# Fitting a nanobody to a DUF5615 domain-containing protein

This site on a DUF5615 domain-containing protein from the Terrabacteria group mixes oily side chains, charged groups and exposed loop backbone. A binder must cover the nonpolar parts while compensating polar groups for the water they lose.

Target: MTRDNHEFTALYIKLYFDEDVSRKIMVNLRNRGYNVLHACEAEMLEKEDHEQLEFAIGQGRTVVTHNRDDFKELHKQYLDSERGHYGIIIAKRRRDNEIVIAKLLDLLNKVTASEIKSQLRYL

Starting nanobody: EVQLVESGGGLVQAGGSLRLSCAASGFTVSSSQMGWYRQAPGKQRVVVASILDLGNTKYPDSVKGRFTISRDNAKNTVYLQMNSLKPEDTAVYYCAKENYGPNSYYHWGQGTQVTVSS

Backbone model:
Amino acid sequence: MTRDNHEFTALYIKLYFDEDVSRKIMVNLRNRGYNVLHACEAEMLEKEDHEQLEFAIGQGRTVVTHNRDDFKELHKQYLDSERGHYGIIIAKRRRDNEIVIAKLLDLLNKVTASEIKSQLRYL
Amino acid sequence: EVQLVESGGGLVQAGGSLRLSCAASGFTVSSSQMGWYRQAPGKQRVVVASILDLGNTKYPDSVKGRFTISRDNAKNTVYLQMNSLKPEDTAVYYCAKENYGPNSYYHWGQGTQVTVSS
Repeated sequence: MTRDNHEFTALYIKLYFDEDVSRKIMVNLRNRGYNVLHACEAEMLEKEDHEQLEFAIGQGRTVVTHNRDDFKELHKQYLDSERGHYGIIIAKRRRDNEIVIAKLLDLLNKVTASEIKSQLRYL
Repeated sequence: EVQLVESGGGLVQAGGSLRLSCAASGFTVSSSQMGWYRQAPGKQRVVVASILDLGNTKYPDSVKGRFTISRDNAKNTVYLQMNSLKPEDTAVYYCAKENYGPNSYYHWGQGTQVTVSS
């Protein structure tokens, strides 16, 4: 018994960090009880951005990335082909991880998984 | 072994209240994301309440203000207080625990029937 996939509506966003996002940010959010998976844990390092998005879709997860141009283009391609995803968050690369953590926490507390579905958000 | 046992369902008149209980064993509810879900005949199972290990709660608009999820850490039990019940709330209600990781899953209880008559 059990399964976790996109068939069940969740209230809290489940995150997927691509390889460019610091693992320290992932650990911080996970220690606060948020469901976060990093590309290194899924053996997805060095996979292309399209593959990262498809993996996140299969997991029902919202992508967090620093790679603005590629994921913006992917988002447009998915909308144009009427394909859905579970959200993409483009976080500005910052030297201080605490800034990214604070912005993610604010978003996670205000936005539900259904509200971010097929959306592109900037932090 | 993770086990979740729901109780407290039954038949209730519209406008009434019920309190569901979910007794957990094999893990600590206060260190887990827990939720209540419901499934009406012929429909998909949907979430009606979630609680994070730090105590934050969320509800969909259809039940917000009427349903409250809570827990008693000493009893390792999660509750769903349902007020102002409507016939649309008729469903089997399930308690769930989410497991983290790349193959994350839910552990489900057996479910408890709630029937709201008009």

Numbering is sequential along each chain, not by an antibody scheme. All structures and binding changes here are computed, and none is confirmed by measurement. Each design makes one substitution in the running best, initially the starting nanobody.

## Histidine in place of Tyr106

Is histidine in place of Tyr106 enhancing, neutral or detrimental for affinity?

Prediction: Detrimental. This CDR3 tyrosine only grazes target Met1, Asp4 and Ala10, yet histidine leaves no reliable binding pose. Such light contacts do not explain the loss.

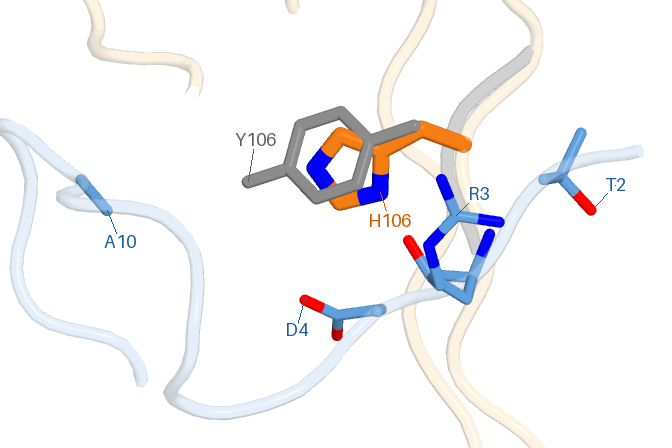
Histidine (orange) in place of Tyr106 (gray), overlaid on the earlier pose, with target Arg3, Asp4 and Ala10 (blue). Dashes in these pictures mark polar contacts in a single prediction; a bond that most other predictions lack is treated as absent in the text.

## Leucine in place of Ser50

How would leucine in place of Ser50 change the interaction?

Prediction: It would weaken it. In CDR2, serine rests against target Leu11 and Tyr12. The leucine design cannot be placed confidently, perhaps because the larger side chain crowds them.

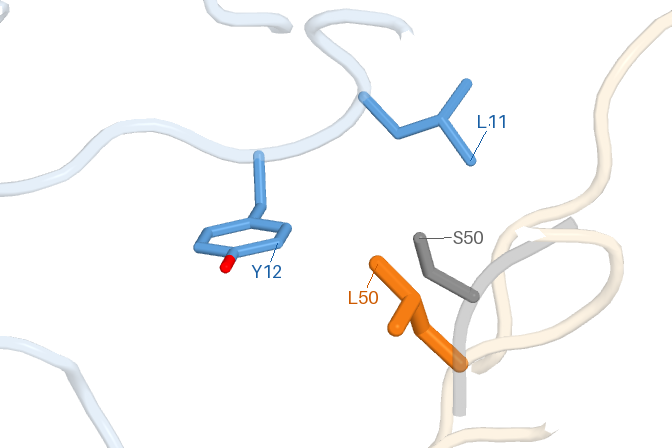
Leucine in place of Ser50, with target Leu11 and Tyr12.

## Glutamine in place of Glu98

With glutamine in place of Glu98, how well does the nanobody bind?

Prediction: Probably less well than before. This CDR3 glutamate forms a salt bridge with target Lys14 and a hydrogen bond to Asn35. Similarly shaped but neutral glutamine leaves the pose uncertain, suggesting that the charge matters here.

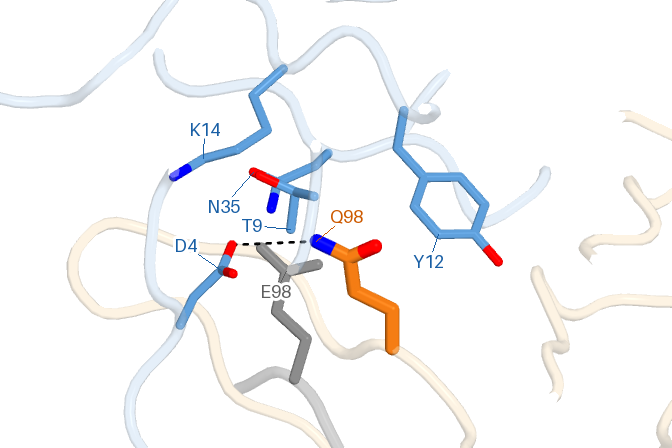
Glutamine in place of Glu98, with target Tyr12, Lys14 and Asn35.

## Aspartate in place of Tyr106

Does aspartate in place of Tyr106 make a weaker binder?

Prediction: Yes, weaker. A short acid replaces the ring that brushes target Asp4, and no dependable pose emerges. Repulsion cannot be the whole explanation, since histidine also loses ground.

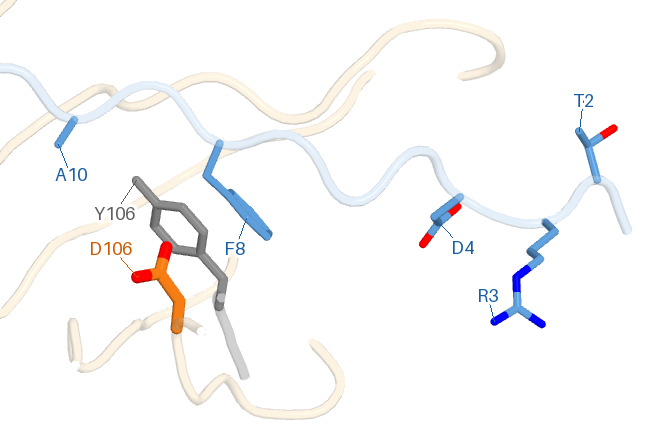
Aspartate in place of Tyr106, with target Asp4, Phe8 and Ala10.

## Asparagine in place of Tyr106

Is asparagine in place of Tyr106 enhancing, neutral or detrimental?

Prediction: Detrimental. Tyrosine's glancing contacts again give way to an uncertain pose. All three replacements are smaller and polar, so the large ring may be what matters.

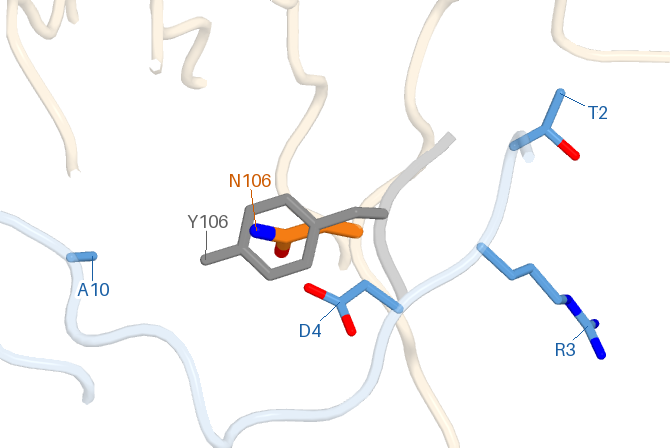
Asparagine in place of Tyr106, with target Arg3, Asp4 and Ala10.

## Aspartate in place of Ser104

How would aspartate in place of Ser104 change the interaction?

Prediction: It would strengthen it greatly, making this the running best. The CDR3 serine skims target Arg3, Lys14 and Arg61. Aspartate holds no consistent contact, so attraction to these positive residues is only an inference.

Elsewhere, binder Gln33 and Asp53 gain packing against target Tyr12 and Gly33 respectively, and binder Asn99 gains a backbone hydrogen bond to target Asn35. The binder loses its Glu98 salt bridge and hydrogen bonds from Asn56 to target Tyr12 and from Lys58 to target Val111.

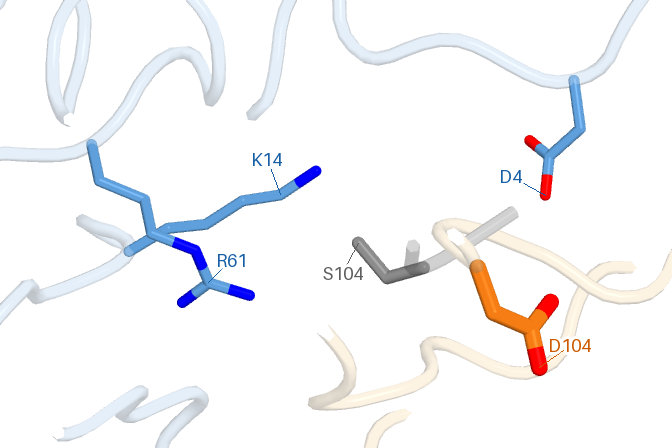
Aspartate in place of Ser104, with target Asp4, Lys14 and Arg61.

## Lysine in place of Asp104

With lysine in place of Asp104, how well does the nanobody bind?

Prediction: Probably far less well. Aspartate has no stable contact to lose, yet lysine leaves no reliable pose. Its positive charge plausibly repels target Lys14 and Arg61.

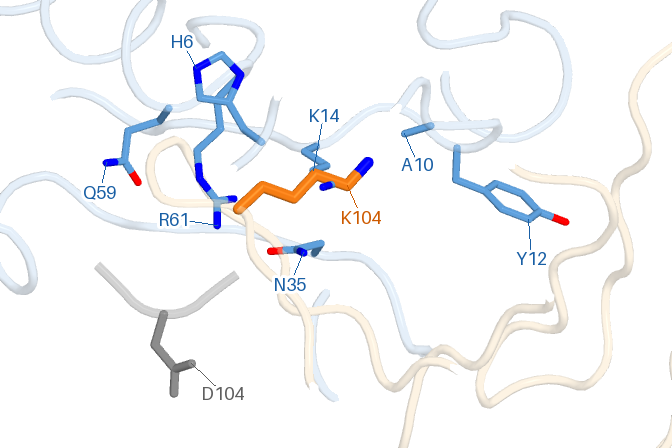
Lysine in place of Asp104, overlaid on the earlier pose, with target Lys14, Asn35 and Arg61.

## Glycine in place of Pro102

Does glycine in place of Pro102 make a weaker binder?

Prediction: Yes, much weaker. This CDR3 proline lies against target Leu37 and Ala42, and its backbone hydrogen-bonds to Gln59. Glycine makes the pose uncertain, probably by removing nonpolar surface and loosening the loop.

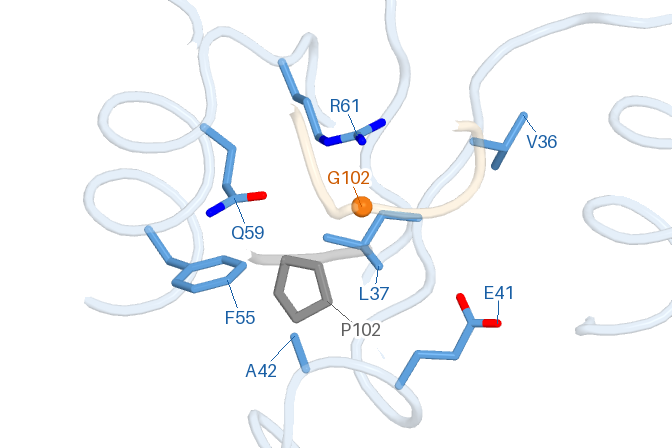
Glycine in place of Pro102, overlaid on the earlier pose, with target Leu37, Ala42 and Gln59.

## Isoleucine in place of Pro102

Is isoleucine in place of Pro102 enhancing, neutral or detrimental?

Prediction: Enhancing, and the substitution is kept. Isoleucine retains the backbone bond to target Gln59, though not proline's packing in this model. Binder Tyr100 now meets target Tyr34, Gly101 bonds to target Arg61, and Gln33 moves from target Tyr12 to Gly33, while binder Asp53 and Glu98 lose contacts. The benefit may come from the loop resettling around a bulky nonpolar residue.

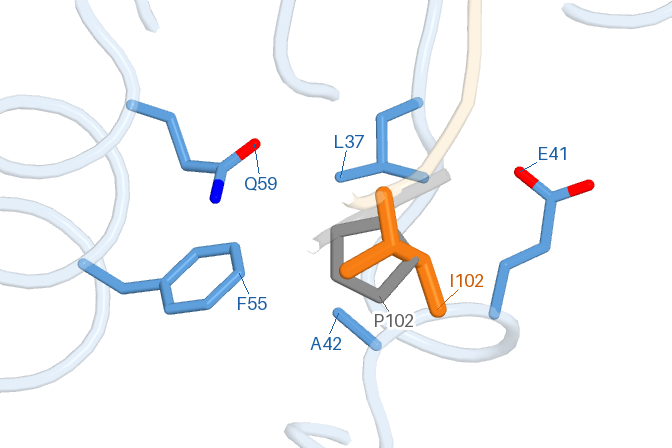
Isoleucine in place of Pro102, with target Leu37, Ala42 and Gln59.

## Glycine in place of Lys58

How would glycine in place of Lys58 change the interaction?

Prediction: It would weaken it sharply. This CDR2 lysine lies against target Leu11 and Tyr12 and hydrogen-bonds to the backbone of Leu108 and Asn109. Glycine offers neither the hydrocarbon stem nor the amino tip, which likely explains why no convincing pose remains.

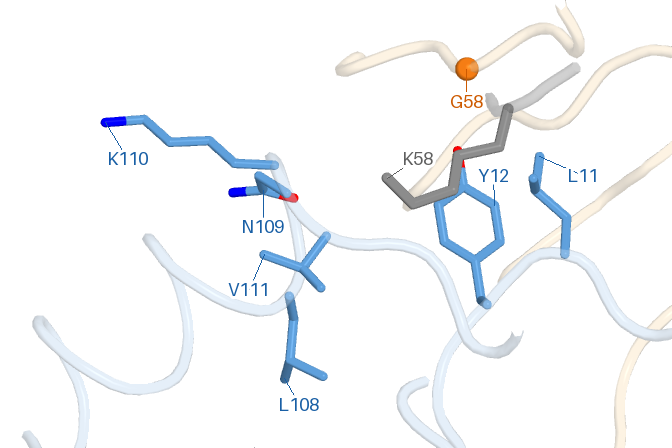
Glycine in place of Lys58, with target Leu11, Tyr12, Leu108 and Asn109.

## Asparagine in place of Asp104

With asparagine in place of Asp104, how well does the nanobody bind?

Prediction: Probably less well. In the running best, Asp104 now forms salt bridges with target Lys14 and Arg61 and hydrogen-bonds to Asn35. Asparagine instead touches target His6 and Lys14 and bonds to the Gln59 backbone. Binder Glu98 regains its salt bridge, apparently without making up the loss. Serine, lysine and asparagine all trail aspartate, pointing to a preference for negative charge.

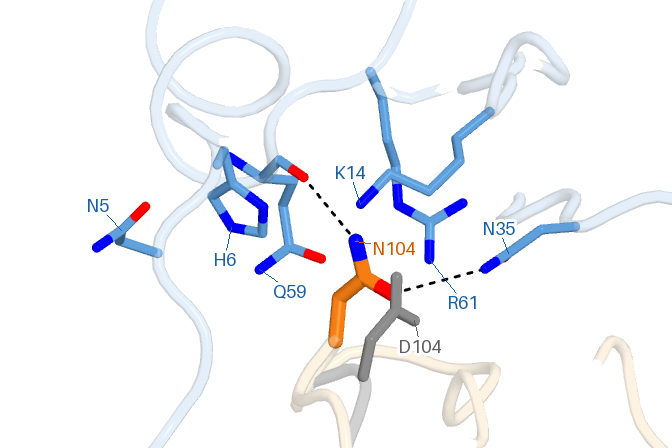
Asparagine in place of Asp104, with target His6, Lys14, Gln59 and Arg61.

## Methionine in place of Tyr59

Does methionine in place of Tyr59 make a weaker binder?

Prediction: No, a stronger one, which becomes the running best. Both side chains at this CDR2 position only brush target Leu11, so the contacts leave the gain unexplained.

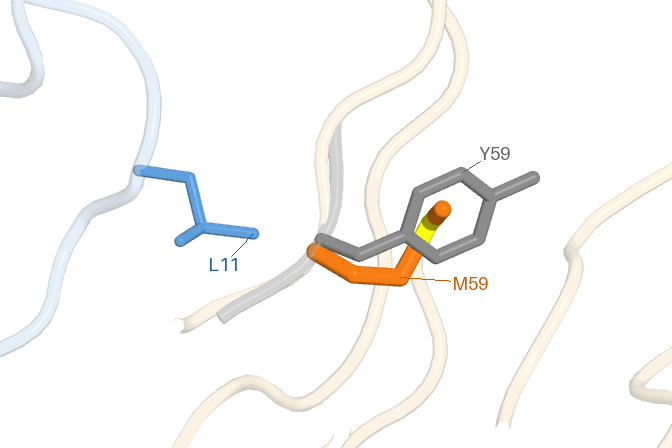
Methionine in place of Tyr59, with target Leu11.

## Phenylalanine in place of Tyr100

Is phenylalanine in place of Tyr100 enhancing, neutral or detrimental?

Prediction: Detrimental. This CDR3 tyrosine sits against target Tyr34 and Asn35, whereas phenylalanine meets only Asn35. The hydroxyl may help position the ring.

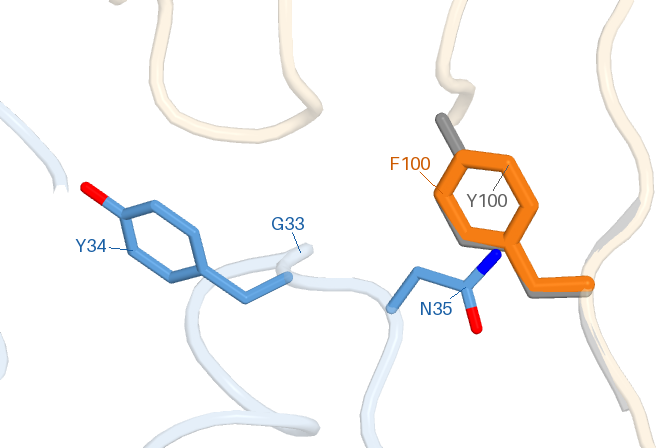
Phenylalanine in place of Tyr100, with target Gly33, Tyr34 and Asn35.

## Proline in place of Gln33

How would proline in place of Gln33 change the interaction?

Prediction: It would strengthen it, and the substitution is carried forward. Either residue at this CDR1 position contacts target Gly33. Binder Arg45 gains packing against target Phe8, and binder Asp53 against target Arg32 and Gly33, while binder Asp61 no longer sits near the like-charged target Glu115. Rigid proline may help indirectly by adjusting how the nanobody sits.

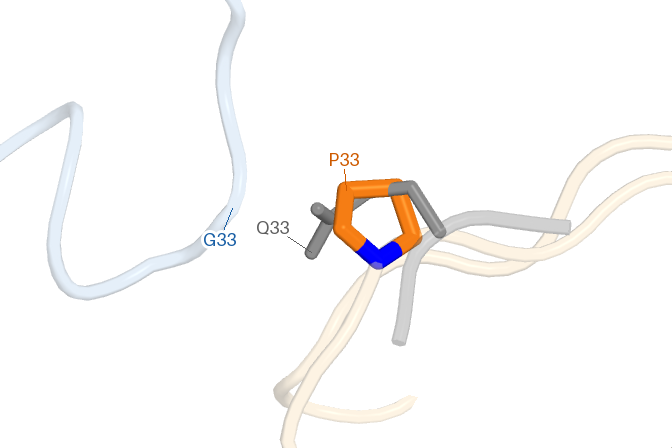
Proline in place of Gln33, with target Gly33.

## Leucine in place of Gly101

With leucine in place of Gly101, how well does the nanobody bind?

Prediction: Probably far less well. This CDR3 glycine's backbone hydrogen-bonds to target Arg61, whereas leucine merely grazes Gln59. The pose shifts: binder Ser50 gains contact with target Leu11, but binder Pro33 leaves target Gly33, and binder Asn56 loses its hydrogen bonds to target Tyr12 and Tyr34. The loop may need glycine's small size or backbone freedom.

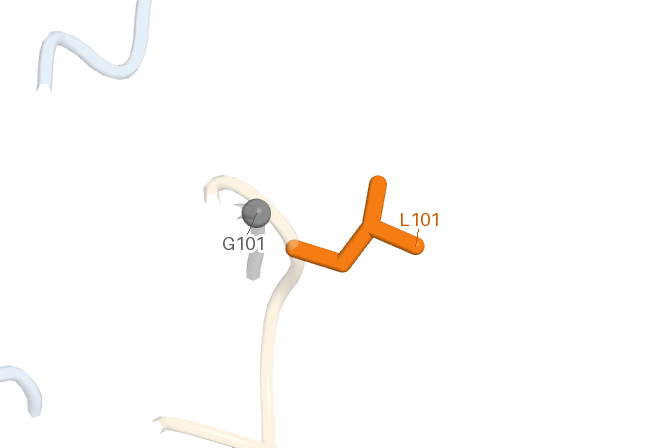
Leucine in place of Gly101, with no target residue near enough to draw.

## Serine in place of Asn56

Does serine in place of Asn56 make a weaker binder?

Prediction: No, binding is about unchanged, and the running best keeps asparagine. This CDR2 residue hydrogen-bonds to target Tyr12 and Tyr34. Serine bonds to Tyr12 through both side chain and backbone, which may offset losing Tyr34.

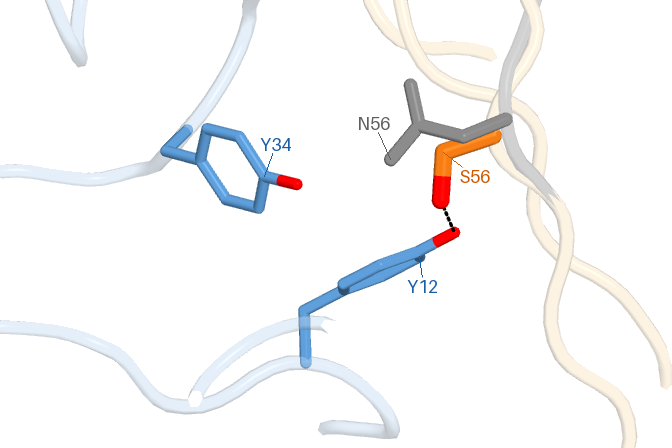
Serine in place of Asn56, with target Tyr12 and Tyr34.

## What this target wants

The overall best design carries Pro33, Met59, Ile102 and Asp104, and is predicted to bind far better than the start.

Its sequence: EVQLVESGGGLVQAGGSLRLSCAASGFTVSSSPMGWYRQAPGKQRVVVASILDLGNTKMPDSVKGRFTISRDNAKNTVYLQMNSLKPEDTAVYYCAKENYGINDYYHWGQGTQVTVSS

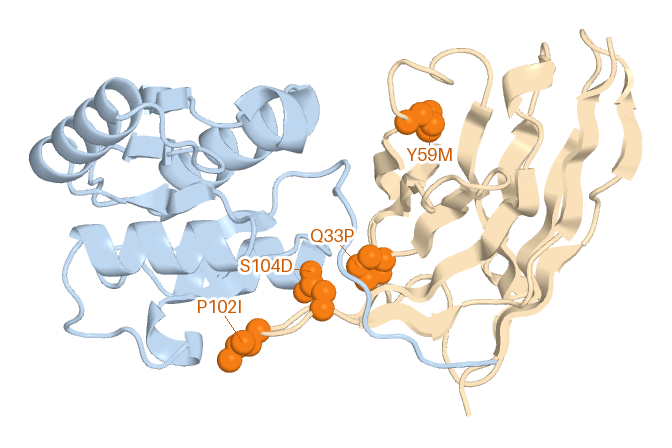
The final complex, with the target pale blue, the binder pale orange and the substituted side chains as orange spheres.

In CDR3, the predictions favor a negative charge at 104 facing target Lys14 and Arg61, glycine at 101, and a bulky nonpolar residue at 102, where isoleucine meets target Leu37 in the final model. They favor tyrosine at 100, against target Tyr34 and Asn35, and at 106, which joins framework Tyr37, Arg45 and Trp108 around target Phe8.

In CDR2, they favor a small residue at 50 beside target Tyr12, a hydrogen-bonding one at 56, and lysine at 58, reaching across target Leu11 and Tyr12 to exposed backbone. Binder Met59, like Pro33 in CDR1, seems to help indirectly.

The predictions argue against neutral or positive residues at 104, added bulk at 50 or 101, glycine at 58 or 102, and smaller replacements for Tyr100 or Tyr106. Neutralizing Glu98 is also disfavored, at least in the starting design.